A binder for this site on an alpha/beta hydrolase from Pseudolysinimonas kribbensis faces a problem of mixed chemistry. Small and nonpolar side chains lie beside arginines, acidic residues and exposed backbone, so any hydrophobic cover has to sit among polar groups that need either water or a partner.

Target sequence: MTAPALDSDAILWSASPEARPGRPLLLAMHGRVSGEQRLVTASASFPEDFVIAHLRGTRAEEGTWSWFAPDNERGDPRPEDASASAAAVLSWLETLPPAPLVGALGFSQGGAMALELLRHDPDRVRFAVNLGGYAVRGERARDAELRERRPPVFWGRGGLDHVIGPVAIDRTTAWLDRHATVTAHFYPRLRHTVSRREAADAGAFLQERLGR

Starting binder, 64 residues: MDEDDEDFDEEKFRRFLLRMIAVHLSDPEGGSTINLSFVAELLRALFNGPSDDDDSLIPSDDDD

Predicted starting complex, target first:
């Protein structure tokens, strides 16, 4: 019923307020039934140049948080639900002083959110890191523009990930092939999680964004 | 350069955790309340390191 809203008081920042101005900003978004702390240790592999804002999902689930309700347990949420959560994050982002570079990163549902932010505001959100997530179905208003711009996107997925099914994988592959410059990694023995290797590979991708 | 990926991050990982602890003990956003649950989680990671069972950096309760 109520439109989703981001709880800005729940954000776990990697830097004190006085250390944030003038630095690139990375938005980090956890998976479903989780919380803002979930990706903190994985982010230790990321370049220290980034100020990281670890966001809390907009949907409360009994002391845990998600970004939207899953549909059919196959990585196929309703596009309008994903768009509404993306709008909440972007509305919060508008309240911040401008950063010289903003990117989005997430795991599972949070990976889908990273792609949604890129799809909804590619002028503000300049790249995405999709860790074991997916592209949400349906055309977005700026997707045609992304087919030309092809922003950088990292996509890591595990060979033993039984949570994100083949339909979502096929959709994500097709979408990324058309709309992004993809750095893709397949980790044959990785389950639905983030490994040290994937975090390091994502860190290298992030390093390339900083001046490359 | 490094042939052993396991050695590369331990000191950096520890420094990262100490920095996060310092940020969240000394300057809580919007108030004087320290997020003790989060700080405790960071301290546990500092003493125990990342998960060593399957080289996972996050708990396995996401999207299951």
């Amino acid at each position: 019923m109520t439109a989703p809203a981001l709880d800005s008081d729940a954000i776990l920042w990697s830097a004190s307020p006085e250390a944030r101005p003038g630095r690139p900003l990375l938005l980090a978004m956890h998976g479903r039934v989780s919380g803002e702390q979930r990706l903190v240790t994985a982010s230790a592999s990321f370049p220290e140049d980034f100020v990281i804002a670890h966001l809390r999902g907009t949907r409360a689930e009994e002391g845990t948080w998600s970004w939207f309700a899953p549909d059919n347990e196959r990585g196929d949420p309703r596009p309008e639900d994903a768009s509404a959560s993306a709008a909440a994050v972007l509305s919060w982002l508008e309240t911040l002083p401008p950063a010289p570079l903003v990117g989005a990163l997430g795991f599972s549902q949070g990976g889908a959110m990273a792609l949604e932010l890129l799809r909804h505001d590619p002028d503000r959100v300049r790249f995405a890191v999709n860790l074991g997530g997916y592209a949400v179905r349906g055309e977005r208003a700026r997707d045609a523009e992304l087919r030309e711009r092809r922003p950088p996107v990292f996509w890591g997925r595990g060979g033993l990930d039984h949570v994100i099914g083949p339909v979502a994988i096929d959709r994500t592959t097709a979408w990324l092939d058309r709309h992004a410059t993809v750095t893709a990694h397949f980790y044959p023995r990785l389950r639905h999680t983030v490994s040290r290797r994937e975090a390091a590979d994502a860190g290298a991708f992030l390093q390339e964004r900083l001046g490359r | 350069m490094d042939e052993d990926d396991e050695d590369f991050d331990e000191e950096k990982f520890r420094r990262f955790l100490l920095r996060m602890i310092a940020v969240h003990l000394s300057d809580p956003e919007g108030g004087s309340t320290i997020n003790l649950s989060f700080v405790a989680e960071l301290l546990r990671a500092l003493f125990n390191g990342p998960s060593d069972d399957d080289d996972s950096l996050i708990p396995s309760d996401d999207d299951d």

All structures and effects described here are computed, and none is measured. Each mutant carries several substitutions in the binder and is compared with the incumbent, the best design up to that point.

At the outset, the binder's first helix lies against target Leu12 to Ala15 and Val40 to Ala44, with its second helix alongside. An acidic tail runs past target Arg38 and the stretch from Thr193 to Arg196.

What do the loop substitutions E29S and P59L do?

Prediction: They are predicted to be beneficial, and both enter the incumbent. Binder Pro59 rests only on target Arg38, whereas leucine packs against Gln37 and Thr41 and hydrogen bonds to Arg38 through its backbone. Unlike proline, it has an amide hydrogen to donate. That plausibly outweighs what binder Ser29 gives up, a contact with target Trp13 and a salt bridge to Arg20, although the pose also shifts.

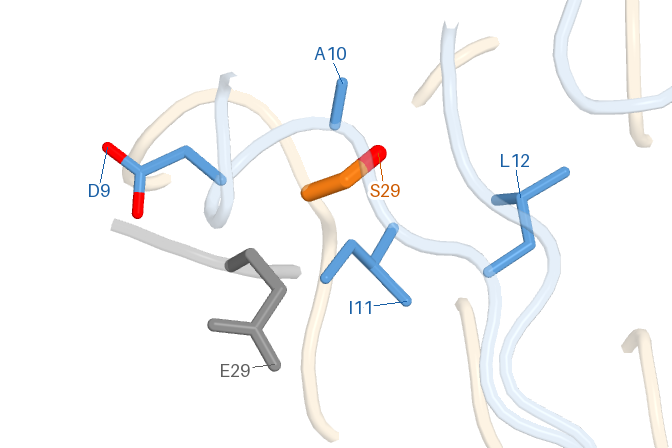
E29S is shown near target Asp9 to Leu12, with the old binder laid onto the new pose, the old side chain gray, the new one orange and target residues blue. These views use one predicted model apiece and draw its polar contacts as dashes; a bond that most other predictions lack is treated as absent in the text.

How does the binder respond to D5S, F16W, R19A and D63N?

Prediction: A large loss is predicted. In the first helix, binder Trp16 keeps the phenylalanine's contacts with target Val40, Ser43 and Ala44 but misses Ile52, while binder Leu17 and Met20 lose target Thr41 and Leu12. The other replaced residues have little contact to lose, so the larger ring may be unseating the helix.

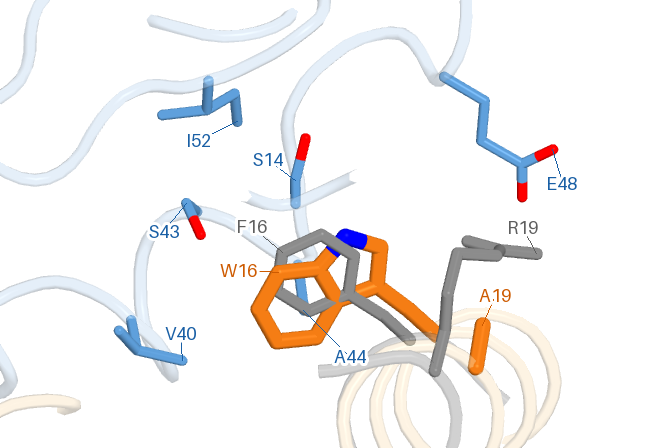
F16W and R19A are shown with target Ser14, Val40, Ser43, Ala44, Glu48 and Ile52.

What if F16W comes with H24L, S51T and D55E?

Prediction: This mutant is predicted to be severely damaging, and no reliable bound arrangement emerges. In the incumbent, binder Phe16 covers the patch around target Val40, and binder Asp55 pairs backbones with target Arg196, while His24 and Ser51 contribute little. The tryptophan is again a suspect, but there are no new contacts to judge it by.

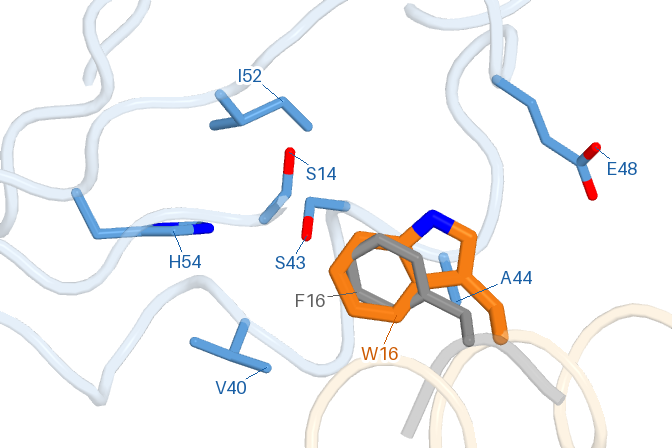
F16W is shown with target residues including Val40, Ala44, Ile52 and His54.

What follows from F16K, D27K, S51W and L57N?

Prediction: They are predicted to impair binding greatly, and the binder's placement is again uncertain. Binder Phe16 and Leu57 both pack against the target in the incumbent, the leucine on Ala42, Ser195 and Arg196. Lysine and asparagine are costlier to strip of water, which could undermine both patches at once.

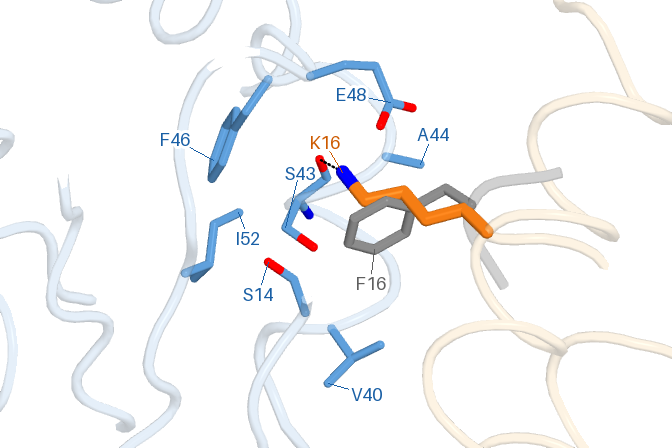
F16K is shown with target residues including Val40, Ala44, Phe46 and Glu48.

How do F8P, L17M, F38W and L57Y fare together?

Prediction: The set is predicted to be deleterious. Binder Met17 and Trp38 keep their predecessors' partners, but Pro8 loses the phenylalanine's contact with target Arg196. In the tail, binder Tyr57 reaches target Ala199 yet drops the backbone hydrogen bond to Thr41, so the extra bulk may disturb the way the chain lies.

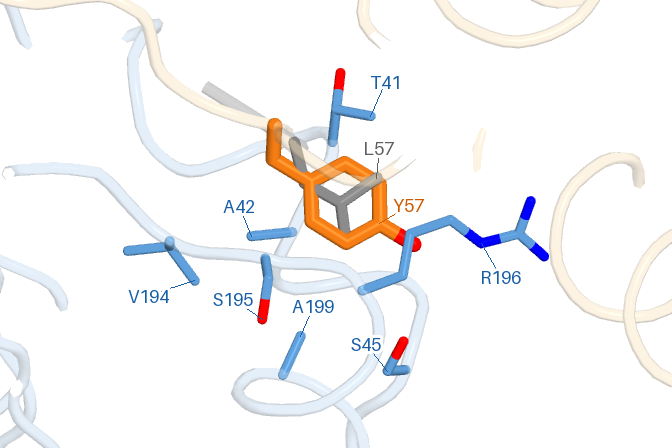
L57Y is shown with target Thr41, Ala42, Ser45, Val194 to Arg196 and Ala199.

What happens at the tip of the tail with D63A and D64R?

Prediction: The pair is predicted to be neutral, and the incumbent stays. The two binder aspartates only brush the target, near His192 and Arg32 respectively, and their replacements make no lasting contact. Charge seems to matter little this far along the tail.

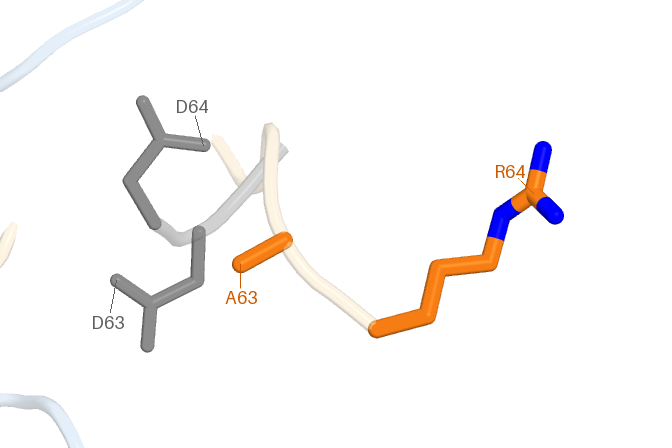
D63A and D64R are shown with the old binder laid onto the new pose and no target residue near enough to draw.

What is the effect of E6K, K12T, D27V and L42Q?

Prediction: Binding is predicted to weaken sharply. Binder Lys12 lies against target Glu48, which the shorter threonine does not reach. In the second helix, binder Gln42 trades leucine's nonpolar contact with target Val40 for a hydrogen bond to Thr41. The pose shifts and the first helix loses contacts with target Leu12, Thr41 and Ile52, which new polar bonds apparently cannot replace.

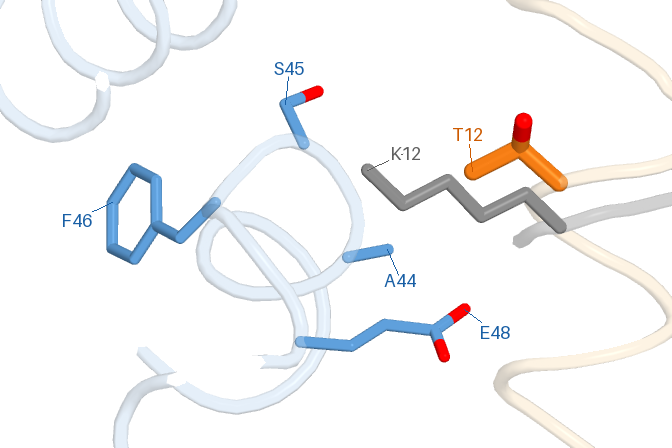
K12T is shown with target Ala44, Ser45, Phe46 and Glu48.

And the combination of F16L, F38W, L57Y and D63Y?

Prediction: This is a large predicted loss. The pose moves, leaving binder Leu16 with only target Ala44, and binder Trp38 no longer touches target Val40. Binder Tyr57 loses its backbone bonds to target Thr41 and Val194. A new contact between binder Tyr63 and target Arg32 seems small return for loosening both helices and the tail.

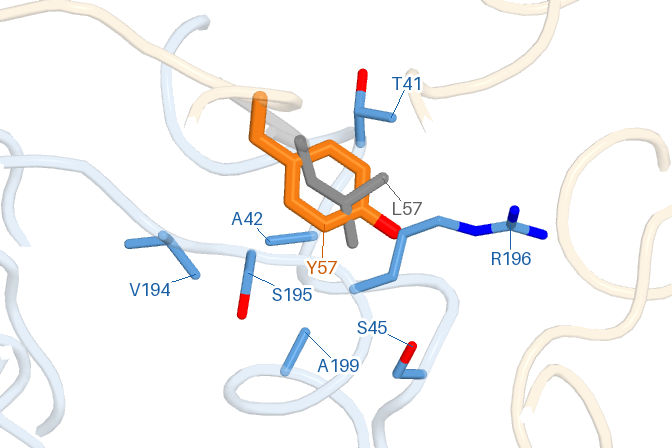
L57Y is shown among target residues including Thr41, Ala42, Val194 and Arg196.

What comes of I58L with D64R?

Prediction: These substitutions are predicted to improve binding, and both are carried forward. Binder Leu58 touches the same target residues as isoleucine does: Arg38, Phe107, Thr193 and Val194. Nearby, binder Asp55 gains a salt bridge to target Arg196. Since binder Arg64 hardly meets the target and has already appeared in a neutral mutant, leucine's different branching may be the cause, though it is not tested alone.

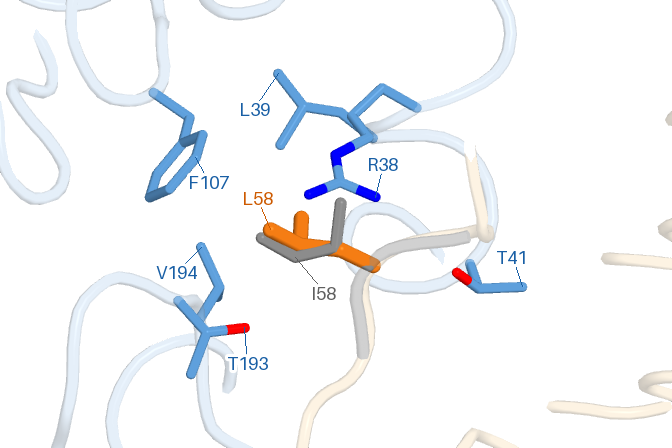
I58L is shown with target Arg38, Leu39, Thr41, Phe107, Thr193 and Val194.

How does the first helix take F16V and M20Y?

Prediction: The exchange is predicted to be tolerated, without displacing the incumbent. Binder Val16 keeps target Ala44 and touches Glu48 but gives up Ser14, Val40, Ser43 and Ile52. Binder Tyr20 loses methionine's contact with target Leu12 while forming hydrogen bonds to Ser43 and His54. One helical turn apart, the smaller and larger side chains may offset each other.

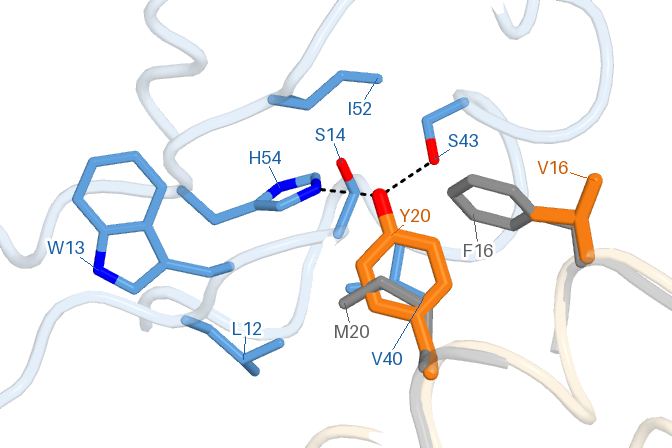
F16V and M20Y are shown with target residues including Trp13, Val40, Ser43 and His54.

Where do F8S, F13W, D55Q and L57S lead?

Prediction: The mutant is predicted to be strongly deleterious. Binder Ser8 and Gln55 both let go of target Arg196, and binder Trp13 only grazes target Thr41 and Ala44. Binder Ser57 hydrogen bonds to target Thr193 but loses leucine's packing and its backbone bonds to Thr41, Ala42 and Val194. The shifted pose suggests that the tail has lost an anchor.

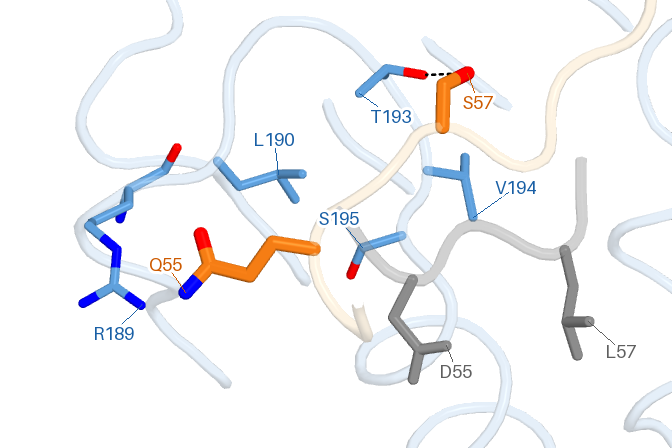
D55Q and L57S are shown near target Arg189, Leu190 and Thr193 to Ser195, with the old binder laid onto the new pose.

What about M20I, A45L, L59V and R64Y?

Prediction: A steep loss is predicted. Binder Val59 keeps all of leucine's partners, and positions 45 and 64 have little contact before or after. The clearer change is at binder Ile20, which holds target Ser14 and Val40 but loses Leu12 and Trp13, while binder Phe16 slips off target Ser14 and Ile52. A short, branched side chain may lack the reach needed here.

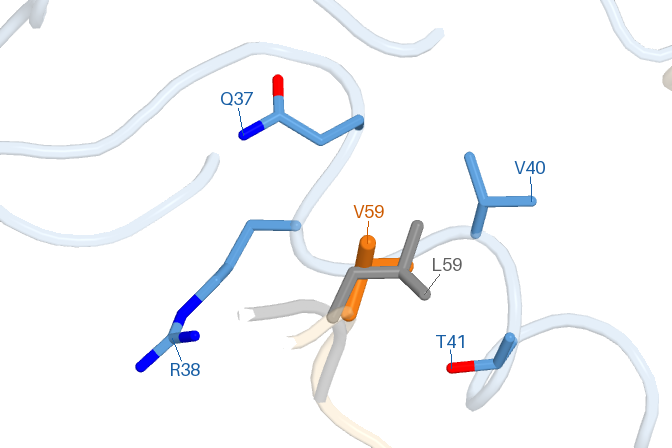
L59V is shown with target Gln37, Arg38, Val40 and Thr41.

What results from F16V, S29R, P50L and S60P?

Prediction: The mutant is predicted to be advantageous and becomes the incumbent, with all four substitutions. Binder Ser29 has no steady partner, but arginine there forms a salt bridge to target Asp9 and a hydrogen bond to its backbone. Binder Leu50 adds packing on target Thr41, while binder Pro60 stays peripheral. These additions plausibly outweigh the retreat of binder Val16, which touches only target Ala44.

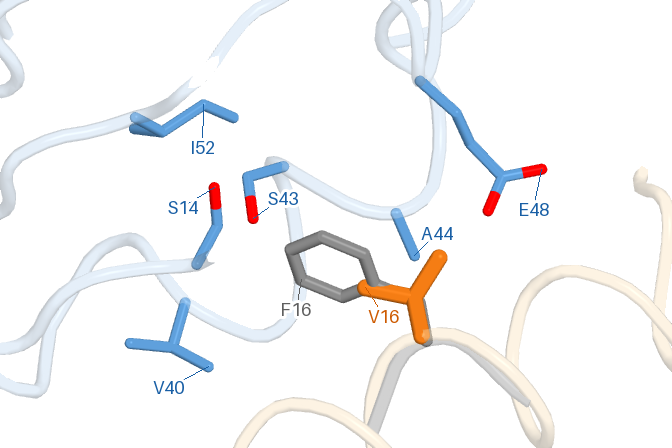
F16V is shown with target residues including Val40, Ser43, Ala44 and Ile52.

How do D4N, E10Q, F13W and D55S affect the complex?

Prediction: They are predicted to weaken binding. Binder Asn4 and Ser55 lose the aspartates' salt bridges to target Arg197 and Arg196 respectively, and Ser55 loses the backbone pairing too. Binder Trp13 still packs on target Thr41 and Ala44, so removing negative charge beside the arginines is the likelier explanation.

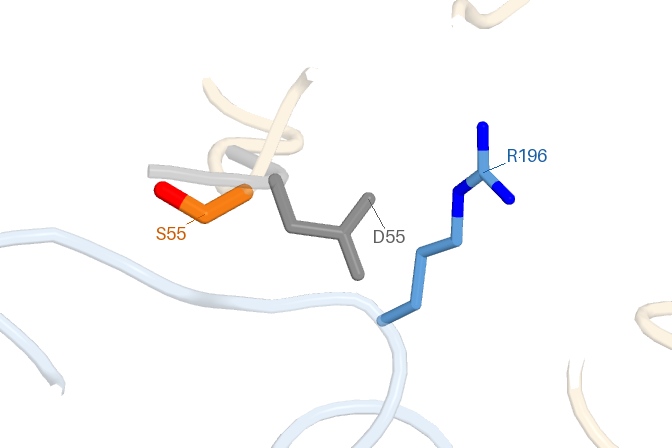
D55S is shown with target Arg196.

What do E41R and D52N change?

Prediction: The overall effect is predicted to be neutral, so neither is kept. Both binder acids lack steady target contacts, and of their replacements only Arg41 skims the target, at Gln37. Binder Asp55 loses its salt bridge to target Arg196 at no evident cost, a caution against relying on that bridge alone to explain a result.

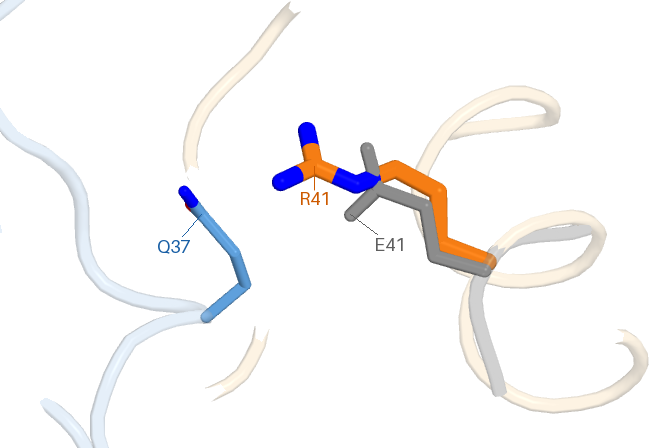
E41R is shown with target Gln37.

How does M20Y behave alongside N35I?

Prediction: The pair is predicted to be very damaging. Binder Tyr20 again exchanges target Leu12 for hydrogen bonds to Ser43 and His54, and the loop residue Ile35, replacing an asparagine with no target partner, just brushes Leu12. Binder Arg29 loses its bond to the backbone of target Asp9. Because the same tyrosine contacts occur in a neutral mutant, N35I or the changed background may be responsible, and the contacts do not settle which.

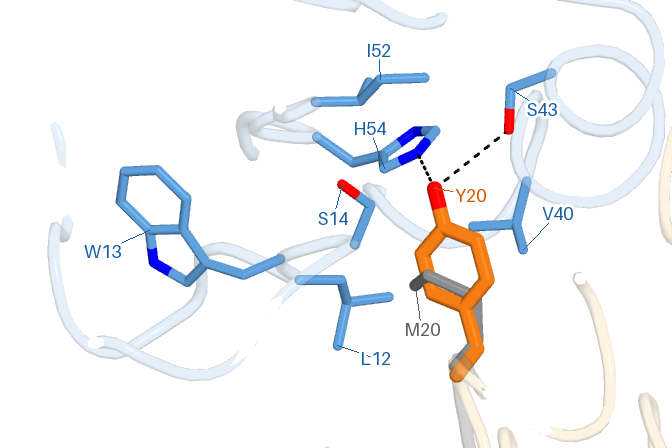
M20Y is shown with target residues including Leu12, Trp13, Ser43 and His54.

What is expected of K12Y and D62N?

Prediction: They are predicted to impair binding severely. Binder Lys12 hydrogen bonds to the backbone of target Ala44 and Phe46 and lies against Glu48. Tyrosine loses all of this and meets target Arg196 in a shifted pose, where binder Phe8 and Phe13 lose their packing. Binder Asp62 has no steady contact to forfeit, which points to the lysine as a likely positioning residue.

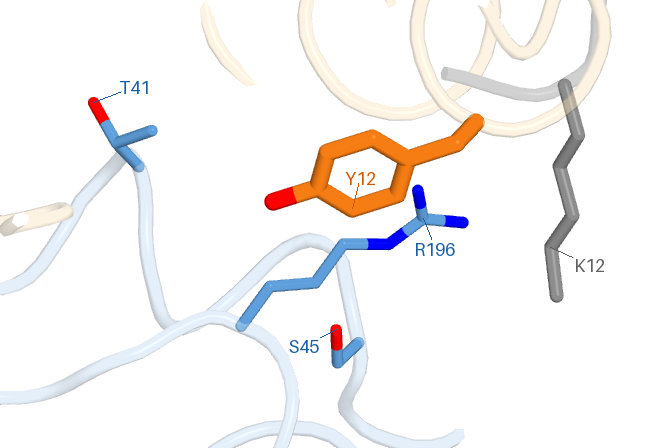
K12Y is shown near target Thr41, Ser45 and Arg196, with the old binder laid onto the new pose.

How do F8Q, F13Y, R29F and D61E compare with the incumbent?

Prediction: They are predicted to be tolerated, with no clear gain, and are not adopted. Binder Gln8 loses target Arg196 and binder Phe29 loses target Asp9, while binder Tyr13 keeps its packing. Binder Glu61 swaps a hydrogen bond to target Gln37 for a salt bridge to Arg38, and binder Asp9 pairs with target Arg196. Gains and losses appear to cancel.

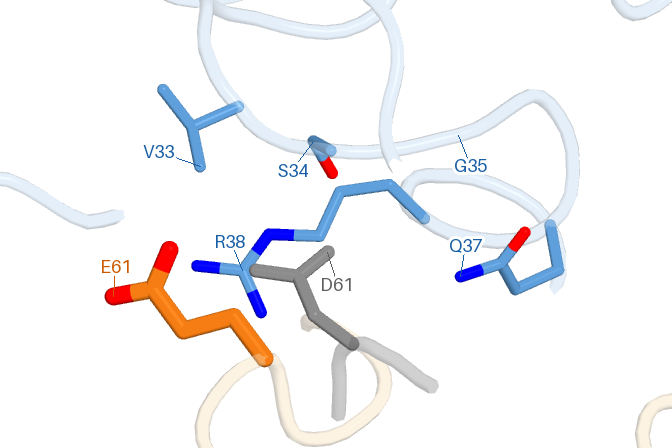
D61E is shown with target Val33, Ser34, Gly35, Gln37 and Arg38.

The best design overall carries F16V, E29R (by way of serine), P50L, I58L, P59L, S60P and D64R. It represents a large predicted gain over the start, and its interface is modelled with confidence.

Final sequence: MDEDDEDFDEEKFRRVLLRMIAVHLSDPRGGSTINLSFVAELLRALFNGLSDDDDSLLLPDDDR

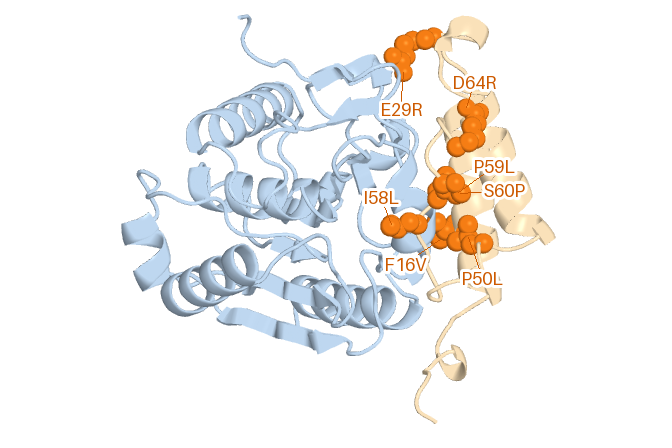
The final complex is shown with the target pale blue, the binder pale orange and side chains that differ from the start as orange spheres.

The predictions favor a tail with leucines at binder positions 57 to 59, packing around target Arg38, Ala42 and Phe107 and making backbone hydrogen bonds to Arg38, Thr41, Ala42 and Val194. On the helices, they favor phenylalanines at 13 and 38 and a flexible methionine at 20, covering target Leu12, Val40, Thr41 and Ala44, with valine sufficient at 16 and leucine at 50 adding cover. Around this core they favor binder Lys12 beside target Glu48, binder aspartates at 4 and 55 facing target Arg197 and Arg196, and a useful but replaceable binder Arg29 facing target Asp9.

Since no substitution is tested alone, the warnings are patterns. Predicted losses accompany every tryptophan tried at binder positions 13, 16 and 38, and every replacement of Lys12, Asp55 or Leu57. Changing charge where the binder hardly meets the target is expected to achieve little.